Interviewer: The starting design is a 77-residue minibinder against an archaeal exosome subunit.

Target: MQQIKQITITTICHATEDPNMVVEAAQHILPSDCLDDIVFERDSLRGHHGNPIILLEAKIKKKEIVQAIMERLSSGLNGLDKEILLREIGLHVEKGSLYIRLDKQAALQGEFKLCTADPIRVRIRFGKGRIEDIIEICKGFGISP

Starting binder: MEEPTSRKELKKIVKELKKEYSNYDNKEEWAKYQKKVLKKAGIPEEYTLKLFLDMPGKVIAFVIKGKDALQYNIDVN

How does it sit?

Designer: All structures and binding effects here are predicted, not measured. The binder's first two strands lay Phe52, Phe62 and Ile64 across a hydrophobic patch formed by target Ile12, Leu45 and Leu55. Its third strand pairs with the backbone of target Arg46. Binder Asp25 and Asp54 meet a cluster of target arginines, while the Pro56 loop nestles against target His92, Val93, Glu94 and Tyr99.

Interviewer: With that baseline, what do the binder mutations Asp68Gly and Leu70Ile do?

Designer: The variant is predicted to bind worse. In the third strand, isoleucine still meets target His48, but glycine gives up the salt bridge to target Arg46 and may loosen the strand.

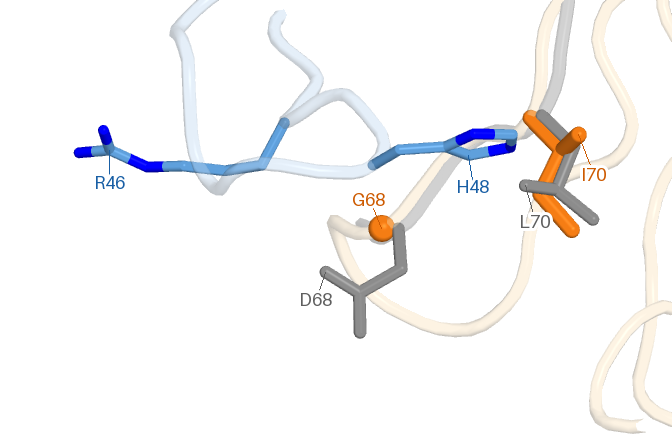
Asp68Gly and Leu70Ile near target Arg46 and His48, with old side chains gray, new ones orange and target residues blue. The close-ups each come from a single predicted structure, whose polar contacts are dashed; the text counts only contacts that most of the models share.

Interviewer: What about Leu53Gly with Ile60Lys?

Designer: The modelled interaction gets much weaker. The first strand loses leucine's contact with target Tyr99, and the binder shifts. Position 60 stays marginal to the interface, though either mutation could contribute.

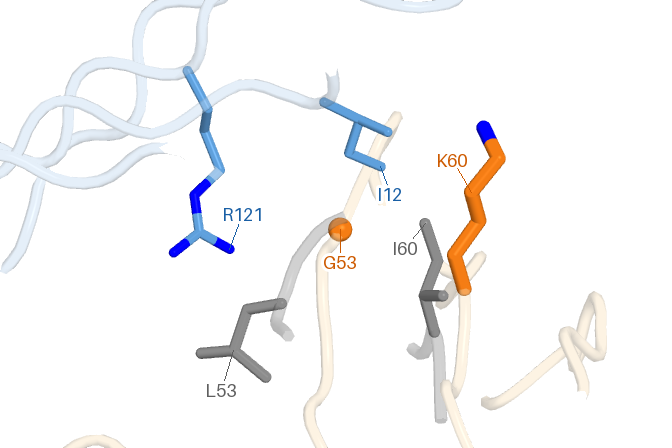
Leu53Gly and Ile60Lys near target Ile12 and Arg121, with the old binder overlaid on the new pose.

Interviewer: And Gly57Arg with Phe62Trp?

Designer: The calculation strongly disfavors them. The loop glycine's backbone hydrogen-bonds to target Glu94 in the baseline, and the phenylalanine covers target Ile12 and Leu55. The variant cannot be placed reliably, so crowding is only a guess.

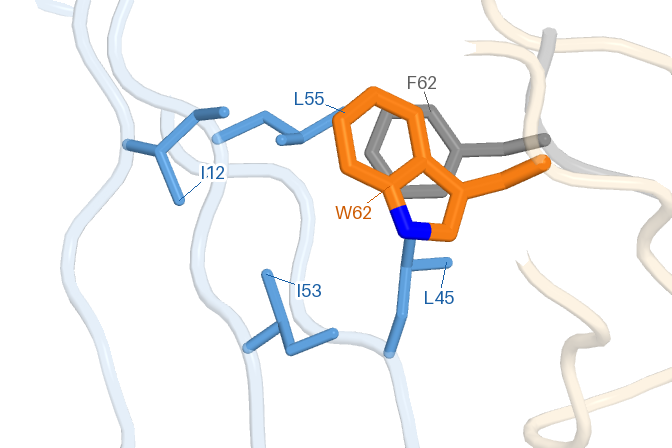
Phe62Trp among target Ile12, Leu45, Ile53 and Leu55.

Interviewer: How do Lys18Arg and Phe52Ser fare?

Designer: Predicted binding is worse. Arginine preserves the first helix's salt bridge to target Glu94. The likelier cost is the small, polar serine, which loses the ring's contact with target Leu55.

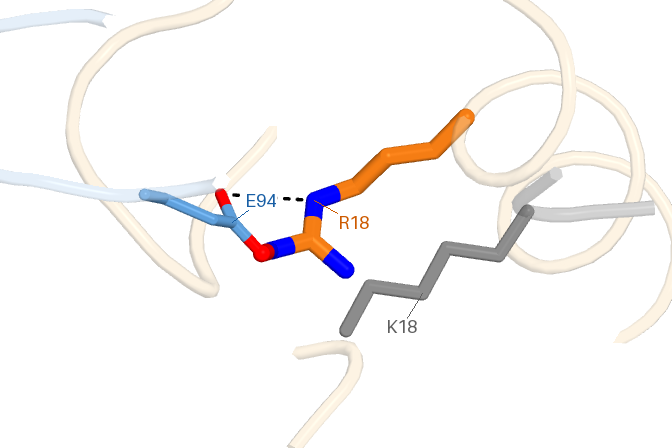
Lys18Arg beside target Glu94, with the old binder overlaid on the new pose.

Interviewer: Phe62Val and Ile64Phe, in the second strand?

Designer: This pair is predicted to bind far worse. Position 64 still rests on target Leu45, but valine reaches only target Leu55 and loses Ile12. Extra bulk at one site apparently cannot replace reach at the other.

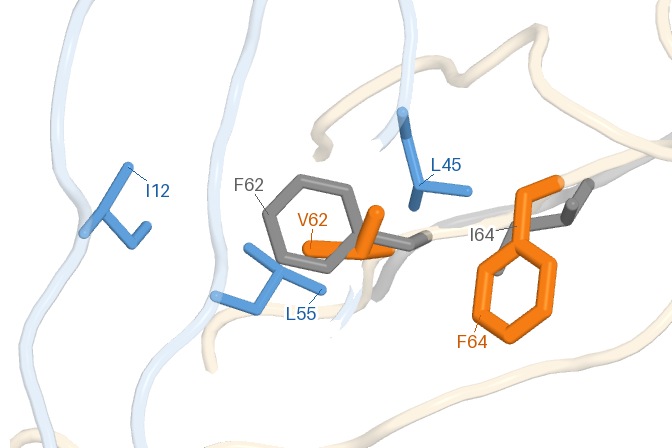
Phe62Val and Ile64Phe with target Ile12, Leu45 and Leu55.

Interviewer: What happens with Tyr24Phe and Asp54Leu?

Designer: They greatly weaken the modelled interaction. Uncharged leucine cannot keep aspartate's salt bridges to target Arg101 and Arg121, and meets target Pro119 instead. Loop position 24 also loses its hold on target Lys59 and Arg123.

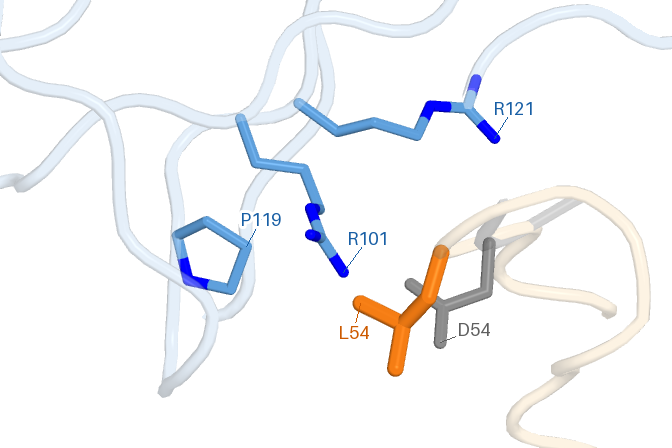
Asp54Leu with target Arg101, Pro119 and Arg121.

Interviewer: And Asp25Glu with Ala69Ile?

Designer: Binding is predicted to be far worse. The longer acid pairs with target Lys61 instead of Arg123 and Arg125. Isoleucine touches target Leu45 and Arg46, but alanine's backbone hydrogen bond to Arg46 disappears, suggesting disturbed strand pairing.

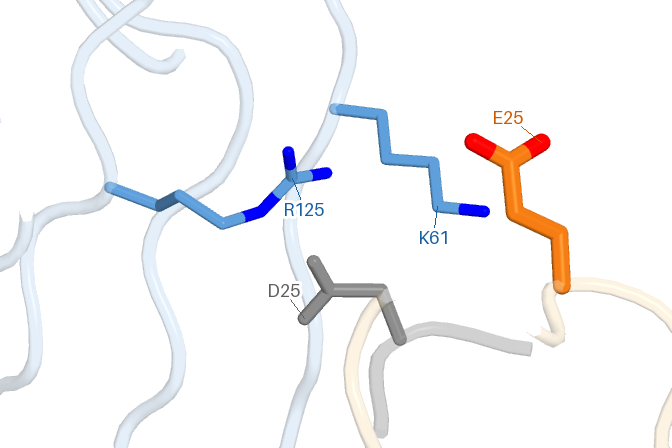
Asp25Glu with target Lys61 and Arg125, with the old binder overlaid on the new pose.

Interviewer: What about Phe52Ile and Leu53Pro, in the first strand?

Designer: The variant is predicted to bind better and becomes the baseline. Position 52 switches from target Leu55 to Ile12, binder Lys50 moves against Leu55, and proline keeps the contact with target Tyr99. Elsewhere, binder Ser22 hydrogen-bonds to target Arg123, while binder Asp25 trades that arginine for target Lys61. Isoleucine may fit the patch better and proline may steady the backbone, but their effects are not separated.

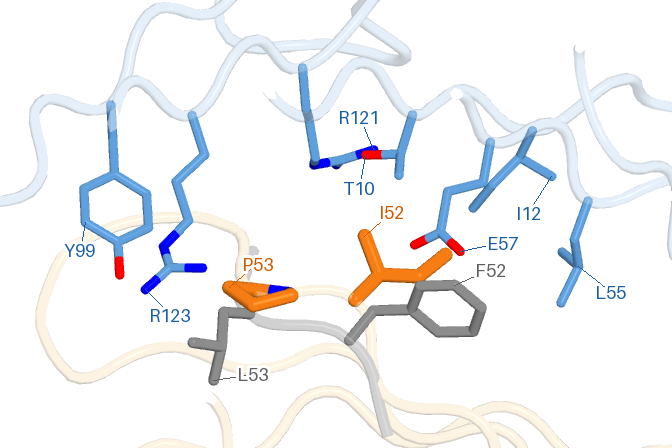
Phe52Ile and Leu53Pro with target residues including Ile12, Leu55 and Tyr99.

Interviewer: From there, Ile64Ala and Lys67Ser?

Designer: The modelled interaction becomes much weaker. Alanine scarcely reaches target Leu45, and loop position 67 loses its backbone hydrogen bond to target Arg46. Both losses plausibly loosen this edge of the interface.

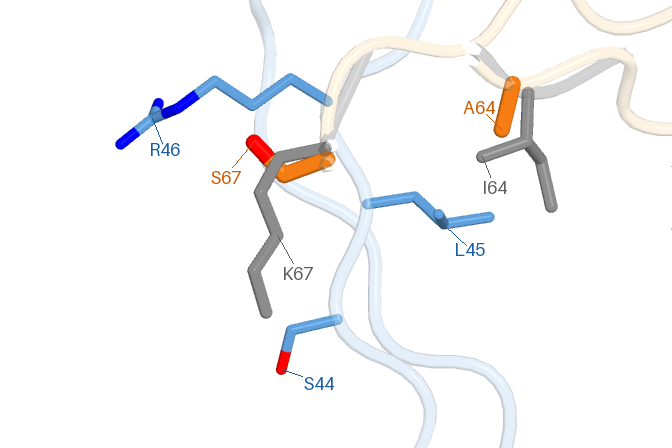
Ile64Ala and Lys67Ser beside target Ser44, Leu45 and Arg46.

Interviewer: How about Pro53Trp with Leu70Tyr?

Designer: The calculation disfavors them. Tryptophan touches target Tyr99 and Arg123, and tyrosine stays on target His48, but binder Ser22 loses its bond to Arg123. The larger rings may disturb more than they add.

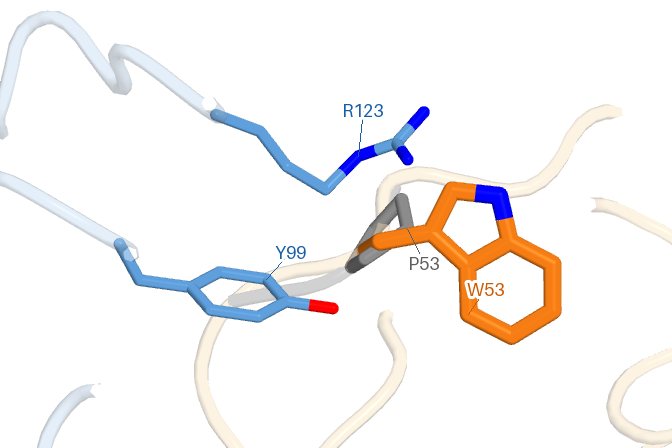
Pro53Trp with target Tyr99 and Arg123.

Interviewer: Phe62Thr and Lys67Asp?

Designer: They are predicted to bind far worse. Aspartate retains the backbone bond to target Arg46, whereas threonine, like valine earlier, keeps target Leu55 but loses Ile12. That suggests phenylalanine's reach matters, though the charge reversal could also cost something.

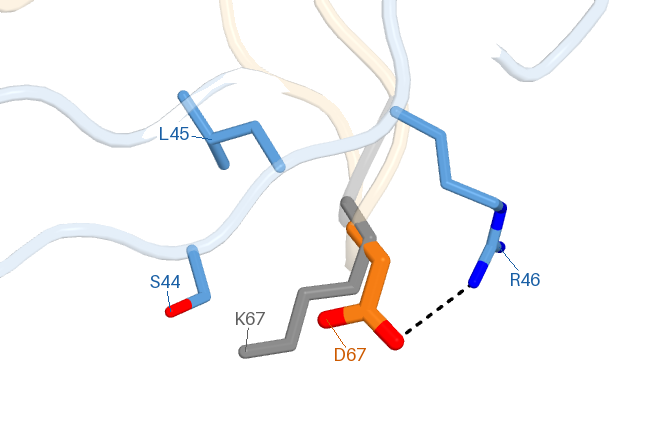
Lys67Asp beside target Ser44, Leu45 and Arg46.

Interviewer: What do Met55Trp and Pro56Phe do?

Designer: The modelled interaction weakens greatly. Tryptophan adds target Leu91 to methionine's contacts. But where proline fits against target Leu91 through Glu94 and Tyr99, phenylalanine meets only Leu91, probably because its shape suits the loop poorly.

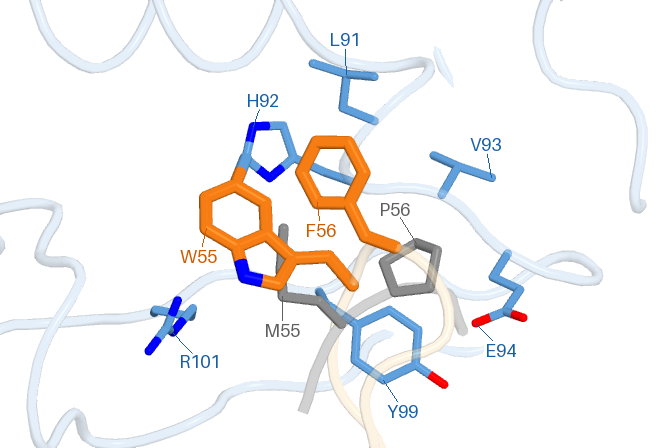
Met55Trp and Pro56Phe with target Leu91 through Glu94, Tyr99 and Arg101.

Interviewer: And Lys18Arg with Pro56Leu?

Designer: This trial is disfavored by the calculation. Arginine keeps target Glu94 and adds a hydrogen bond to target Tyr99, yet leucine retains only target Leu91. Being hydrophobic seems insufficient to replace proline.

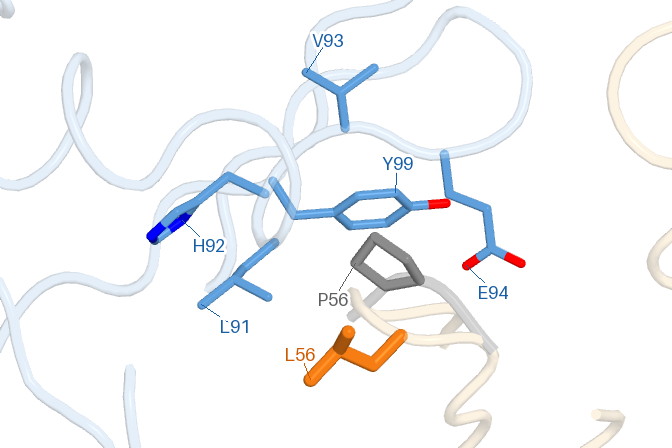
Pro56Leu with target Leu91 through Glu94 and Tyr99.

Interviewer: Ile52Val with Pro56Gln?

Designer: Predicted binding is much worse. The shorter valine touches target Thr10 instead of Ile12, and glutamine keeps only target Leu91, so both sites give up their earlier fit.

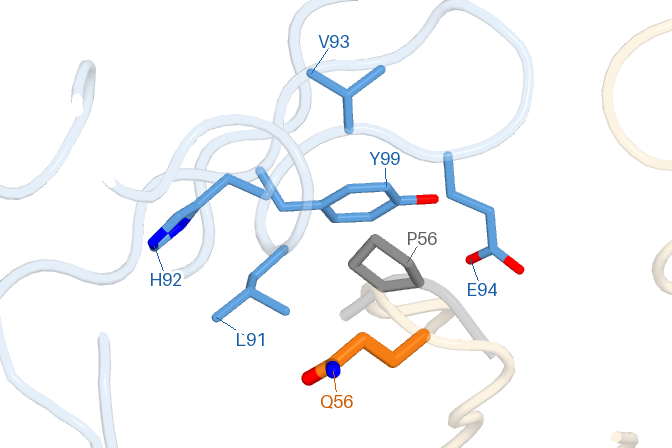
Pro56Gln with target Leu91 through Glu94 and Tyr99.

Interviewer: How do Lys18Asn and Ile60Trp compare with the baseline?

Designer: They are strongly disfavored by the calculation. Short, neutral asparagine loses the salt bridge to target Glu94. Tryptophan only grazes target Arg121, and binder Ile52 slips off target Ile12, perhaps displaced by the added bulk.

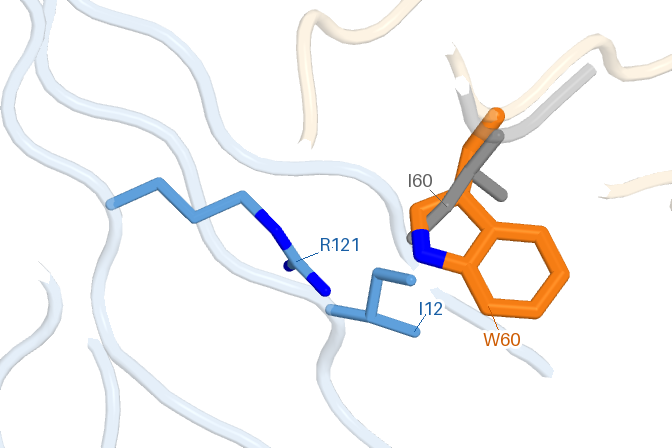
Ile60Trp near target Ile12 and Arg121.

Interviewer: What about Lys18Arg with Pro56Lys?

Designer: The modelled interaction gets far weaker. Arginine again pairs with target Glu94, while lysine touches target Leu91 and Glu94 and bonds to Leu91's backbone. That apparently cannot replace proline's contacts with target His92, Val93 and Tyr99.

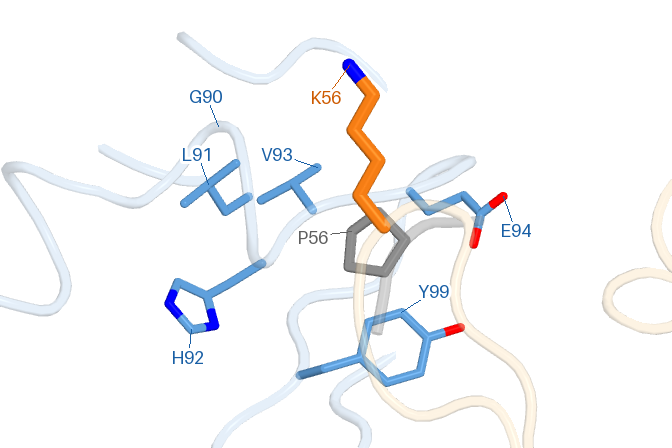
Pro56Lys with target Gly90 through Glu94 and Tyr99.

Interviewer: And Ser22Asp with Asp25Arg?

Designer: The calculation favors this pair, making it the baseline. Aspartate replaces serine's hydrogen bond with salt bridges to target Arg123 and Arg125. Position 25 gives up its bridges to target Lys61 and Arg125, leaving little contact. The loop's negative charge seems better placed at 22, though neither mutation appears alone.

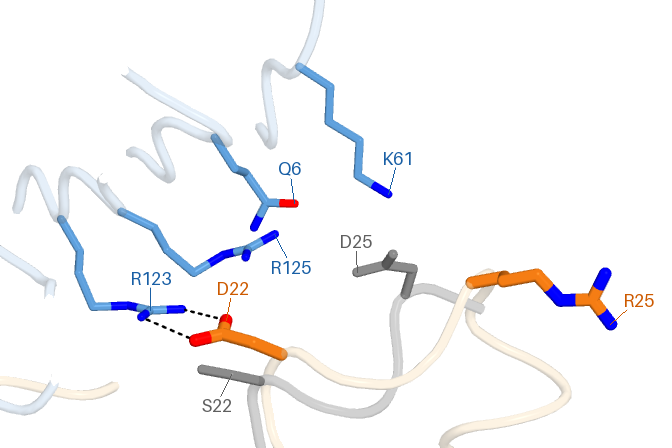
Ser22Asp and Asp25Arg with target Gln6, Lys61, Arg123 and Arg125.

Interviewer: What do Asp22Pro and Lys67Ala do?

Designer: The variant is predicted to bind far worse. Alanine keeps the backbone bond to target Arg46, so the likelier cause is proline's loss of the salt bridges to target Arg123 and Arg125.

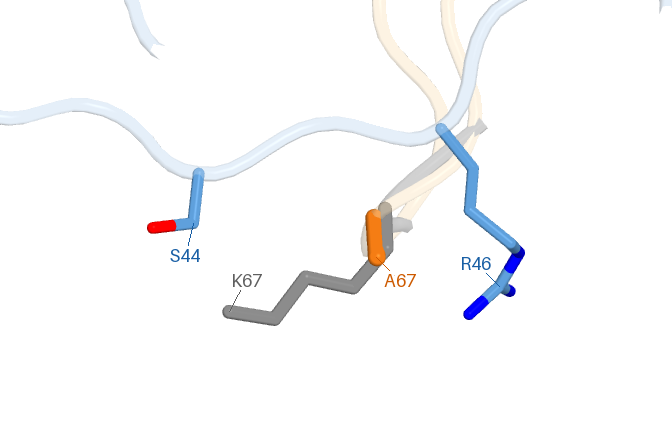
Lys67Ala near target Ser44 and Arg46.

Interviewer: Which design comes out best overall?

Designer: The one carrying Ser22Asp, Asp25Arg, Phe52Ile and Leu53Pro, which is predicted to bind far better than the start.

Its sequence: MEEPTSRKELKKIVKELKKEYDNYRNKEEWAKYQKKVLKKAGIPEEYTLKLIPDMPGKVIAFVIKGKDALQYNIDVN

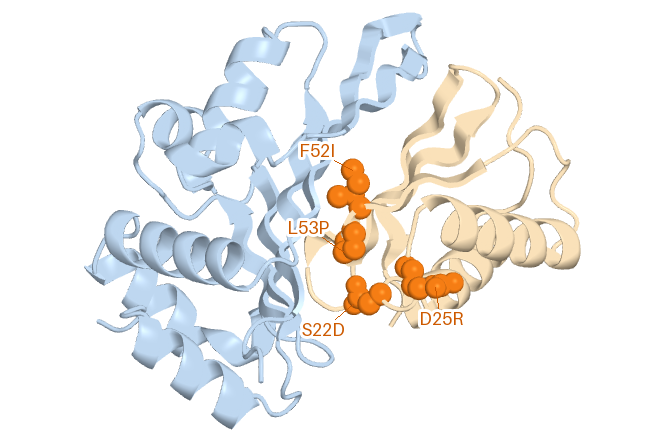
The final complex, with the target pale blue, the binder pale orange and side chains that differ from the start as orange spheres.

Interviewer: What does this target want from a binder?

Designer: The mutations come in pairs, so individual preferences are inferences. The predictions favor hydrophobic binder residues Ile52, Phe62 and Ile64 over target Ile12, Leu55 and Leu45, with Pro53 against target Tyr99 and compact Pro56 against target Leu91 through Glu94. They favor complementary charges: binder Asp22 for target Arg123 and Arg125, Asp54 for target Arg101 and Arg121, Asp68 for target Arg46, and Lys18 for target Glu94. They also favor keeping binder positions 67 and 69 paired with the backbone of target Arg46.

They disfavor shrinking the hydrophobic anchors, neutralizing those charges, replacing binder Pro56, and adding large aromatic rings simply to make more contact.